Side-chain replacements in a minibinder against a MerR family regulator

The target is a MerR family transcriptional regulator from Actinomycetes, or possibly one domain of it. The binding site lies toward its C-terminal end, on a mostly helical stretch where leucines and other nonpolar residues run alongside arginines and glutamates.

Target sequence: MTVHQLAVRRRPTAEGRRRLTRDEFSRRSGVHPELLRRFVALGLVQTVPEPGGEPRFPPGQLAAIARIERLRRGLGLNYAAIGLVCELLDRIQELEGRLRERSS

The starting binder, 82 residues long: MTIAERIDAFFDEAQRKTKRQLPEVADEAFRRAREAFRRIAAAEGPTDPERAEIEFLRFMYGFLLTEGDPDRYLPVYERMRA

Predicted structure:
């Protein structure tokens, strides 16, 4: 399968057009591929499996990079600590959402 | 399970997870943090598990930001509670 044929076969659902390769995501985010691999392993950035290929990055995950960089710049945390903090913040938001629905 | 028992379970899990990723955070820092949060929760705390978990997570946010220094994480928690 040529690159051209793969690109043609993956046209176009809106969802399919939005997913980036690792190299595209690295370029768009400014994050070196080795650091990006660490972010995925720590759960800081999420990927979608691709049958027969490498995982792809939803473009919405560029916002995850922006959040990581804000926390790093603003708080001086290393990336492992940022991972733990992001998990805590996400869980708080989930619980607060459930409490709002119950109070309605 | 009581709110106090749930708080202990929250700290047990958080300490295990944090030590895996940040092994330099001392067990003593977690012990002091647990004692402090248990006192706060006993005095002013939630009576419902989901609210208790939110308050715990807010407390742990300050703890992680300040590397376990109680002179620093207690004020952070107070701001987040307000």

All structures and outcomes here are computed, not measured: a change in binding means a change in how a structure prediction rates the interface.

In the starting model, binder helix 3 lies along the site, reaching from target L75 to target R102, while binder helix 1 and the loop after it cover target A81 and L84. Each mutant is made from the parent, meaning the best design up to that point, and is compared with it. Replacements always refer to the binder.

Y61→H makes predicted affinity fall sharply. In the parent, this helix 3 tyrosine rests against target V85 and L89. Histidine keeps a ring but is smaller and more polar, so it probably covers these nonpolar side chains less well. The mutant cannot be placed reliably on the target, so this inference rests on the parent's contacts alone.

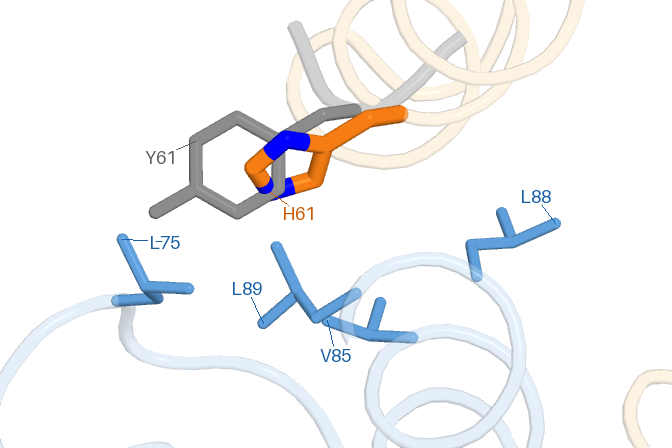
Y61→H near target L75, V85, L88 and L89, with the old side chain in gray, the new one in orange and target residues in blue. Throughout, dashed lines are the polar contacts of just the one model drawn; only those that persist from model to model count as bonds in the text.

The double mutant E53→G, L64→F scores far below the parent. Both positions are on helix 3, where E53 forms a salt bridge with target R91 and leans on target L95, and L64 sits among target L84, V85 and L88. Glycine removes the charge and tends to loosen a helix, while phenylalanine may crowd its neighbors. No dependable binding pose emerges, and either replacement could be responsible.

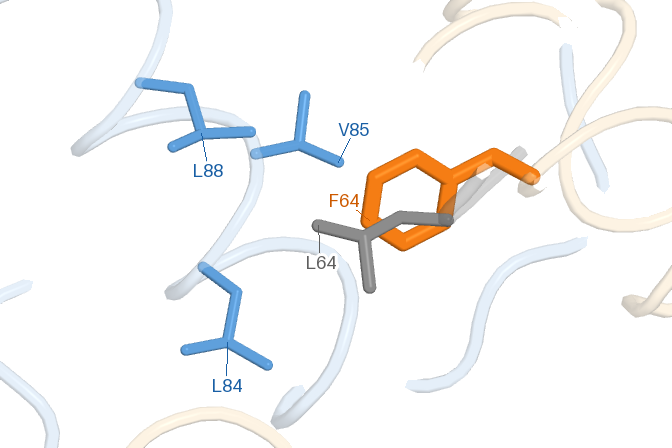
L64→F, overlaid on the parent's pose, with target L84, V85 and L88.

L22→E is predicted to be strongly deleterious. The leucine, in the loop after binder helix 1, touches target A81 and L84. The mutant's placement is uncertain, but a likely cost is bringing a charged group that prefers water against nonpolar side chains that cannot compensate it.

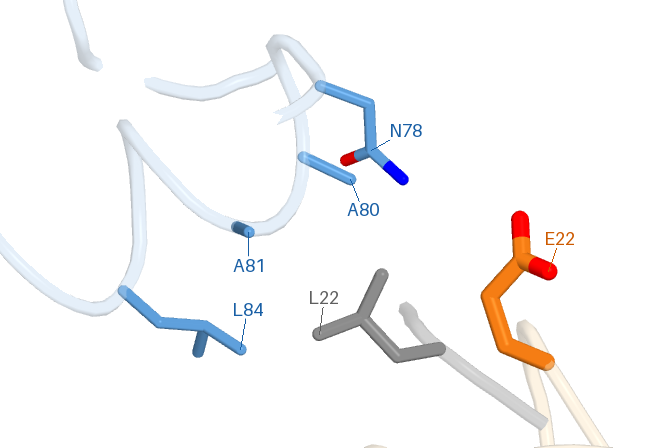
L22→E, overlaid on the parent's pose, with target N78, A80, A81 and L84.

With E53→D, the modelled interaction gets much weaker, and the binder has no well-defined position. Aspartate keeps the negative charge but is one methylene shorter. It may fail to reach target R91, offers less surface to target L95, and is less suited to a helix. Charge alone is apparently not enough at this position.

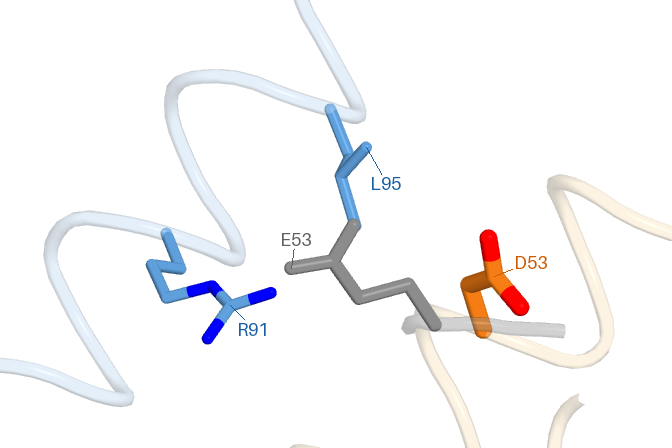
E53→D beside target R91 and L95.

Q21→A raises predicted affinity, and this mutant becomes the parent. The glutamine, at the end of binder helix 1, lies against target L84. The alanine instead meets target A80 and makes a backbone hydrogen bond to target N78, while binder T18 and L22 lose their contact with target L84 in this model. A small side chain plausibly lets the end of the helix settle closer to the target's loop and the start of its helix.

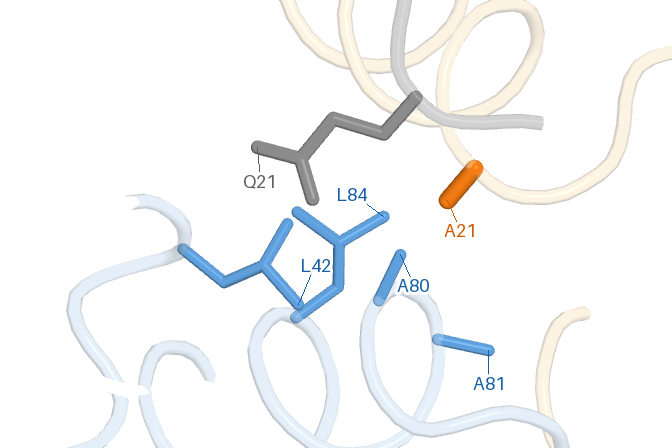
Q21→A with target L42, A80, A81 and L84.

Combining L22→Q with R58→V lowers predicted affinity steeply. In the parent, binder L22 touches target A81, and R58 on helix 3 pairs with target E96. Glutamine makes the first contact polar, and valine cannot form the salt bridge. The mutant gives no trustworthy complex and the two effects cannot be separated, although the result agrees with the earlier cost of a polar residue at position 22.

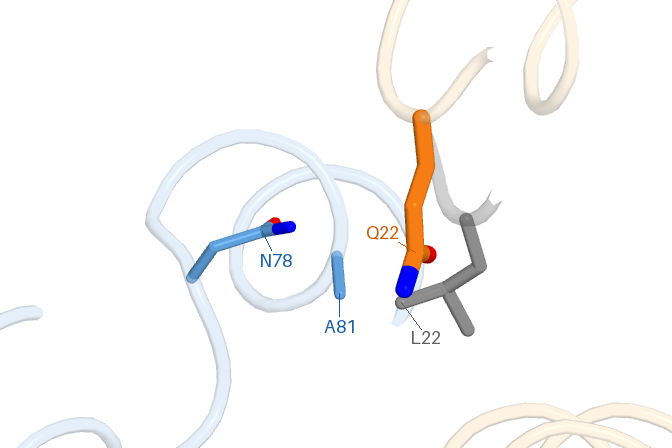
L22→Q near target N78 and A81.

The mutant carrying R51→L and L57→F scores far below the parent. On the parent's helix 3, R51 only grazes target L99, whereas L57 is nestled against target L88, R91 and I92. A rigid aromatic ring may not fit that space, and removing the arginine also changes the binder's surface charge. Without a reliable pose or either single mutant, the cause stays open.

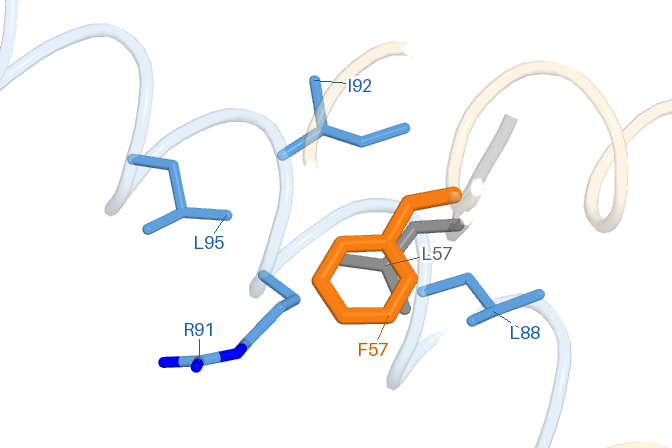
L57→F among target L88, R91, I92 and L95.

L22→V together with E53→P is predicted to be highly deleterious, and leaves the binding geometry unresolved. Valine is still nonpolar but may fall short of target A81. Proline gives up the glutamate's salt bridge to target R91 and, lacking a backbone amide hydrogen, is likely to distort helix 3. The proline is the more obvious suspect on chemical grounds, but this pair does not isolate it.

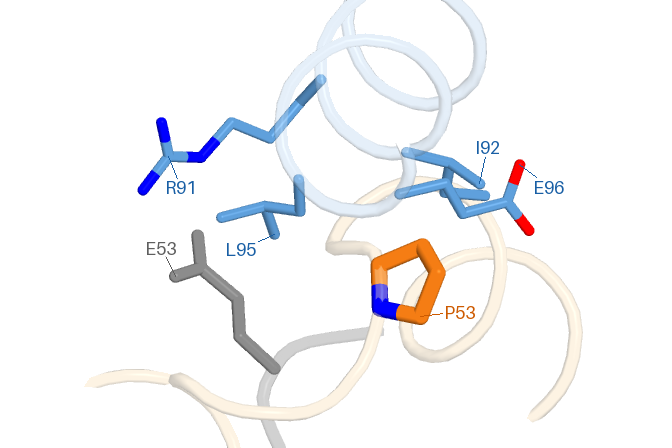
E53→P, overlaid on the parent's pose, with target R91, I92, L95 and E96.

With I54→L and L64→V, the modelled interaction gets stronger, and both replacements join Q21→A in the parent. Leucine at 54 keeps the isoleucine's contacts with target L95, E96 and L99 and also reaches target I92. Valine at 64, though smaller, still meets target L84, V85 and L88. Nearby, binder M60 takes over from binder L57 in packing against target L88. These changes suggest that helix 3 seats a little differently on the nonpolar strip, but neither replacement can be credited alone.

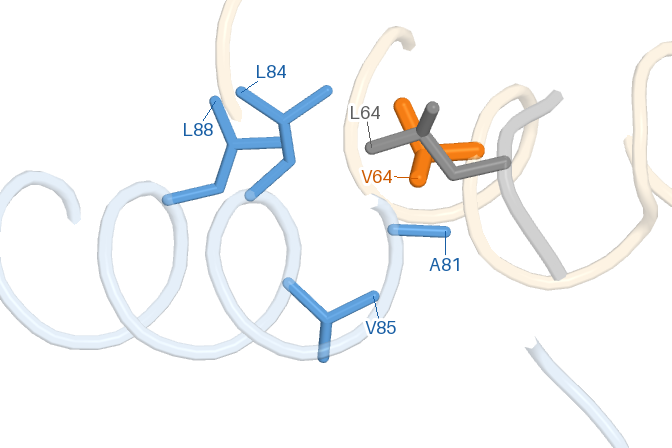
L64→V with target A81, L84, V85 and L88.

M60→L paired with V64→F brings a large fall in predicted affinity. Both parent residues touch target L88, and the valine also touches target L84 and V85. No convincing pose is found for the mutant. Both mutants with phenylalanine at 64 fare very poorly, which suggests limited room there. Each carries another replacement, however, and here the branched leucine may fit less easily than the flexible methionine.

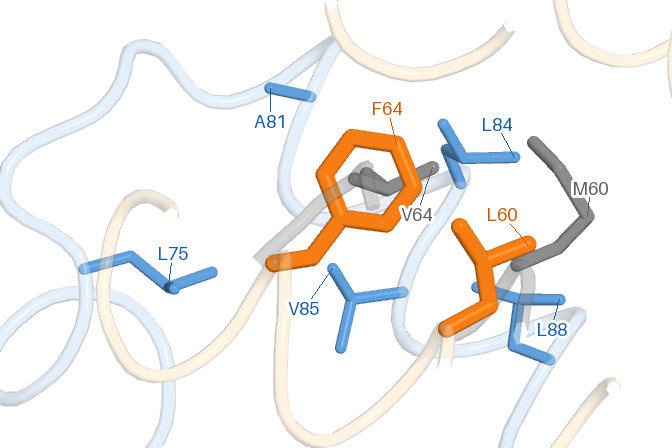
V64→F and M60→L with target L75, A81, L84, V85 and L88.

L65→V is predicted to be beneficial and is carried forward into the parent. Near the end of helix 3, the valine contacts target L75 just as the leucine does, and neighboring binder V64 loses its contact with target V85. The contacts do not explain the gain, though they show that a shorter side chain is enough to reach target L75.

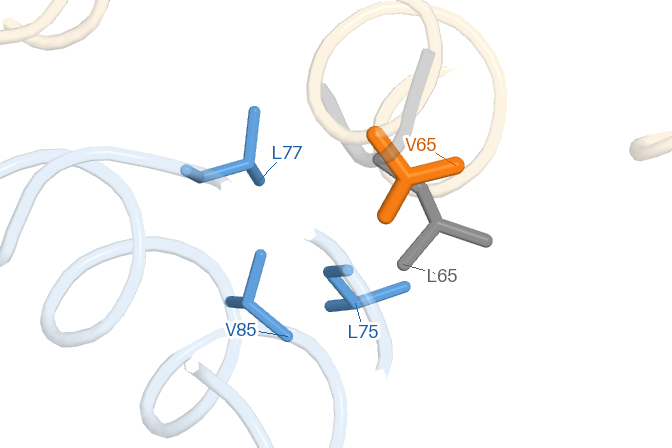
L65→V near target L75, L77 and V85.

After D48→E, the modelled interaction is much weaker. The aspartate, in the loop leading into binder helix 3, forms a salt bridge with target R102. Glutamate has the same charge, yet the mutant cannot be positioned with any certainty. The extra length may spoil the geometry of the pair. Aspartate just before a helix also often caps it, a job glutamate does less well, but that role is conjecture here.

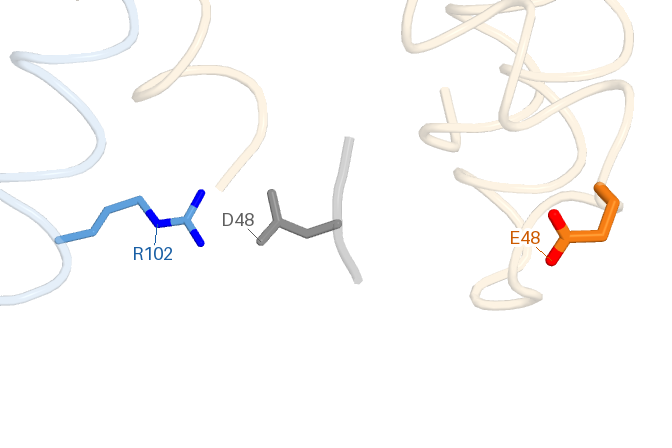
D48→E, overlaid on the parent's pose, with target R102.

R51→E is predicted to be neutral, so the parent keeps its arginine. The glutamate lies more fully against target L99, which the arginine only brushes. That a charge reversal makes so little difference suggests that this position, at the rim of the interface, contributes little through its charge.

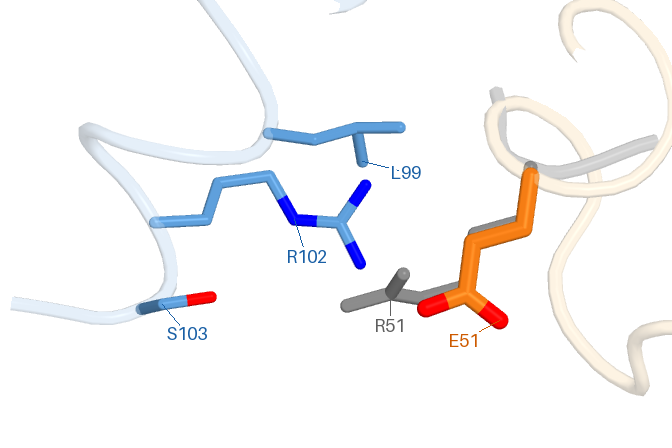
R51→E near target L99, R102 and S103.

The L57→I mutant scores about level with the parent and is not kept. Isoleucine retains the contacts with target R91 and I92 and adds target L88, while binder R58 gains a contact with target I92. Position 57 seems to accept either of these equally sized aliphatic side chains, and added contacts do not necessarily raise predicted affinity.

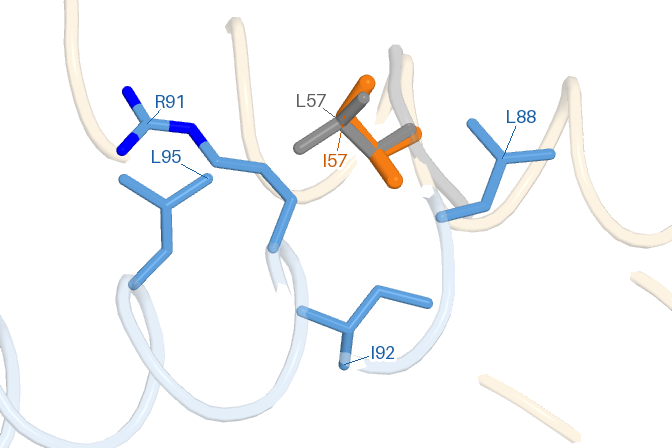
L57→I among target L88, R91, I92 and L95.

When Y61→T is combined with V64→M, predicted affinity falls. The tyrosine covers target V85 and L89, whereas threonine only skims target L88, L89 and I92. Methionine at 64 keeps the valine's contact with target L84 but loses target L88. Binder V65 picks up target V85, apparently without making up the difference. Thinner packing over the nonpolar strip is a likely cause, and both replacements may contribute.

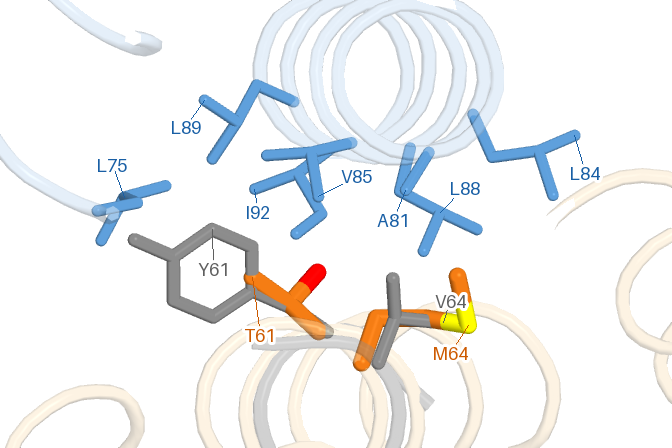
V64→M and Y61→T with target L75, A81, L84, V85, L88, L89 and I92.

F10→K with E67→R leaves predicted affinity essentially unchanged, and the parent stays as it is. Position 10, on helix 1, has no consistent contact with the target as either residue. In the loop after helix 3, arginine at 67 keeps the glutamate's packing against target L77 and adds a hydrogen bond to the backbone of target G76. Elsewhere, binder M80 gains a contact with target I92, and binder T18 loses one with target L84 that is present again in this parent. These changes may be minor or may cancel out.

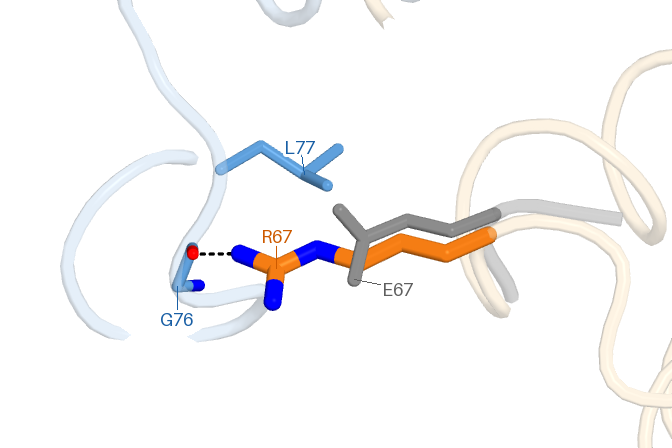
E67→R beside target G76 and L77.

The K17→A, A21→H mutant scores below the parent. On helix 1, the lysine lies across target L84 and forms a salt bridge with target E87, and alanine does neither. Histidine at 21 hydrogen bonds to the backbone of target A80 and touches target A80 and L84, but lacks the parent's hydrogen bond to target N78 and contact with target A81. The lost salt bridge, the added bulk at 21, or both could account for the decline.

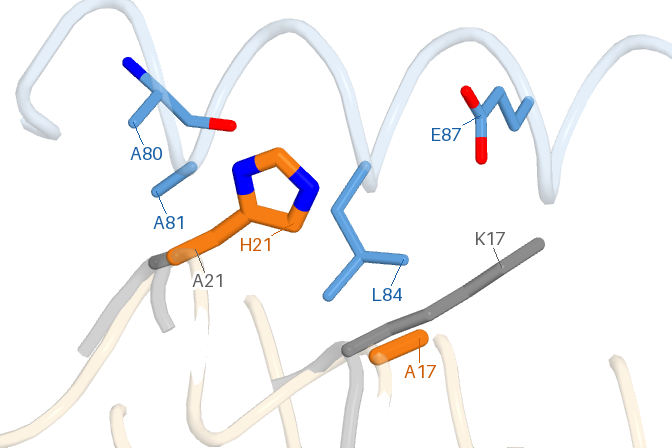
A21→H and K17→A with target A80, A81, L84 and E87.

The best design of the series carries Q21→A, I54→L, L64→V and L65→V. It scores far above the starting binder, and its interface is predicted with confidence.

Its sequence: MTIAERIDAFFDEAQRKTKRALPEVADEAFRRAREAFRRIAAAEGPTDPERAELEFLRFMYGFVVTEGDPDRYLPVYERMRA

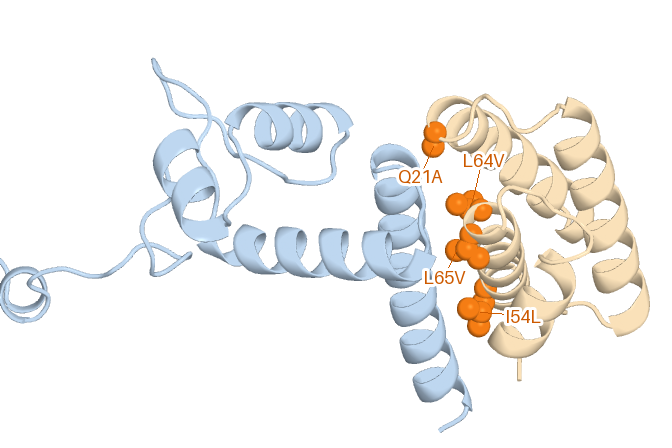
The whole final complex, with the target in pale blue, the binder in pale orange and the side chains that differ from the start as orange spheres.

The predictions favor a binder whose helix 3 covers the target's leucine-rich strip with nonpolar side chains of moderate size. That means leucine or isoleucine at binder 57, valine at 65 against target L75, and leucine at 54 with valine at 64, which are supported as a pair. Binder 61 is the place for a larger residue, with tyrosine spanning target V85 and L89. At the end of helix 1, they favor a small alanine at binder 21, close to target N78 and A80, followed by leucine at 22 against target A81.

Around this core, the favored design matches the target's charges: binder D48 and E50 pair with target R102, binder E50 also with target R98, binder E53 with target R91, binder R58 with target E96, and binder K17 with target E87. Length matters as well as charge, since the predictions call for aspartate at binder 48 and glutamate at 53, whereas binder 10, 51 and 67 tolerate the changes tried. The clearest things to avoid are swapping one acid for the other at 48 or 53, a negative charge at 22, and histidine at 61. On the weaker evidence of double mutants, the predictions also disfavor phenylalanine at 57 or 64, glycine or proline at 53, and removing the salt bridges made by binder K17 and R58.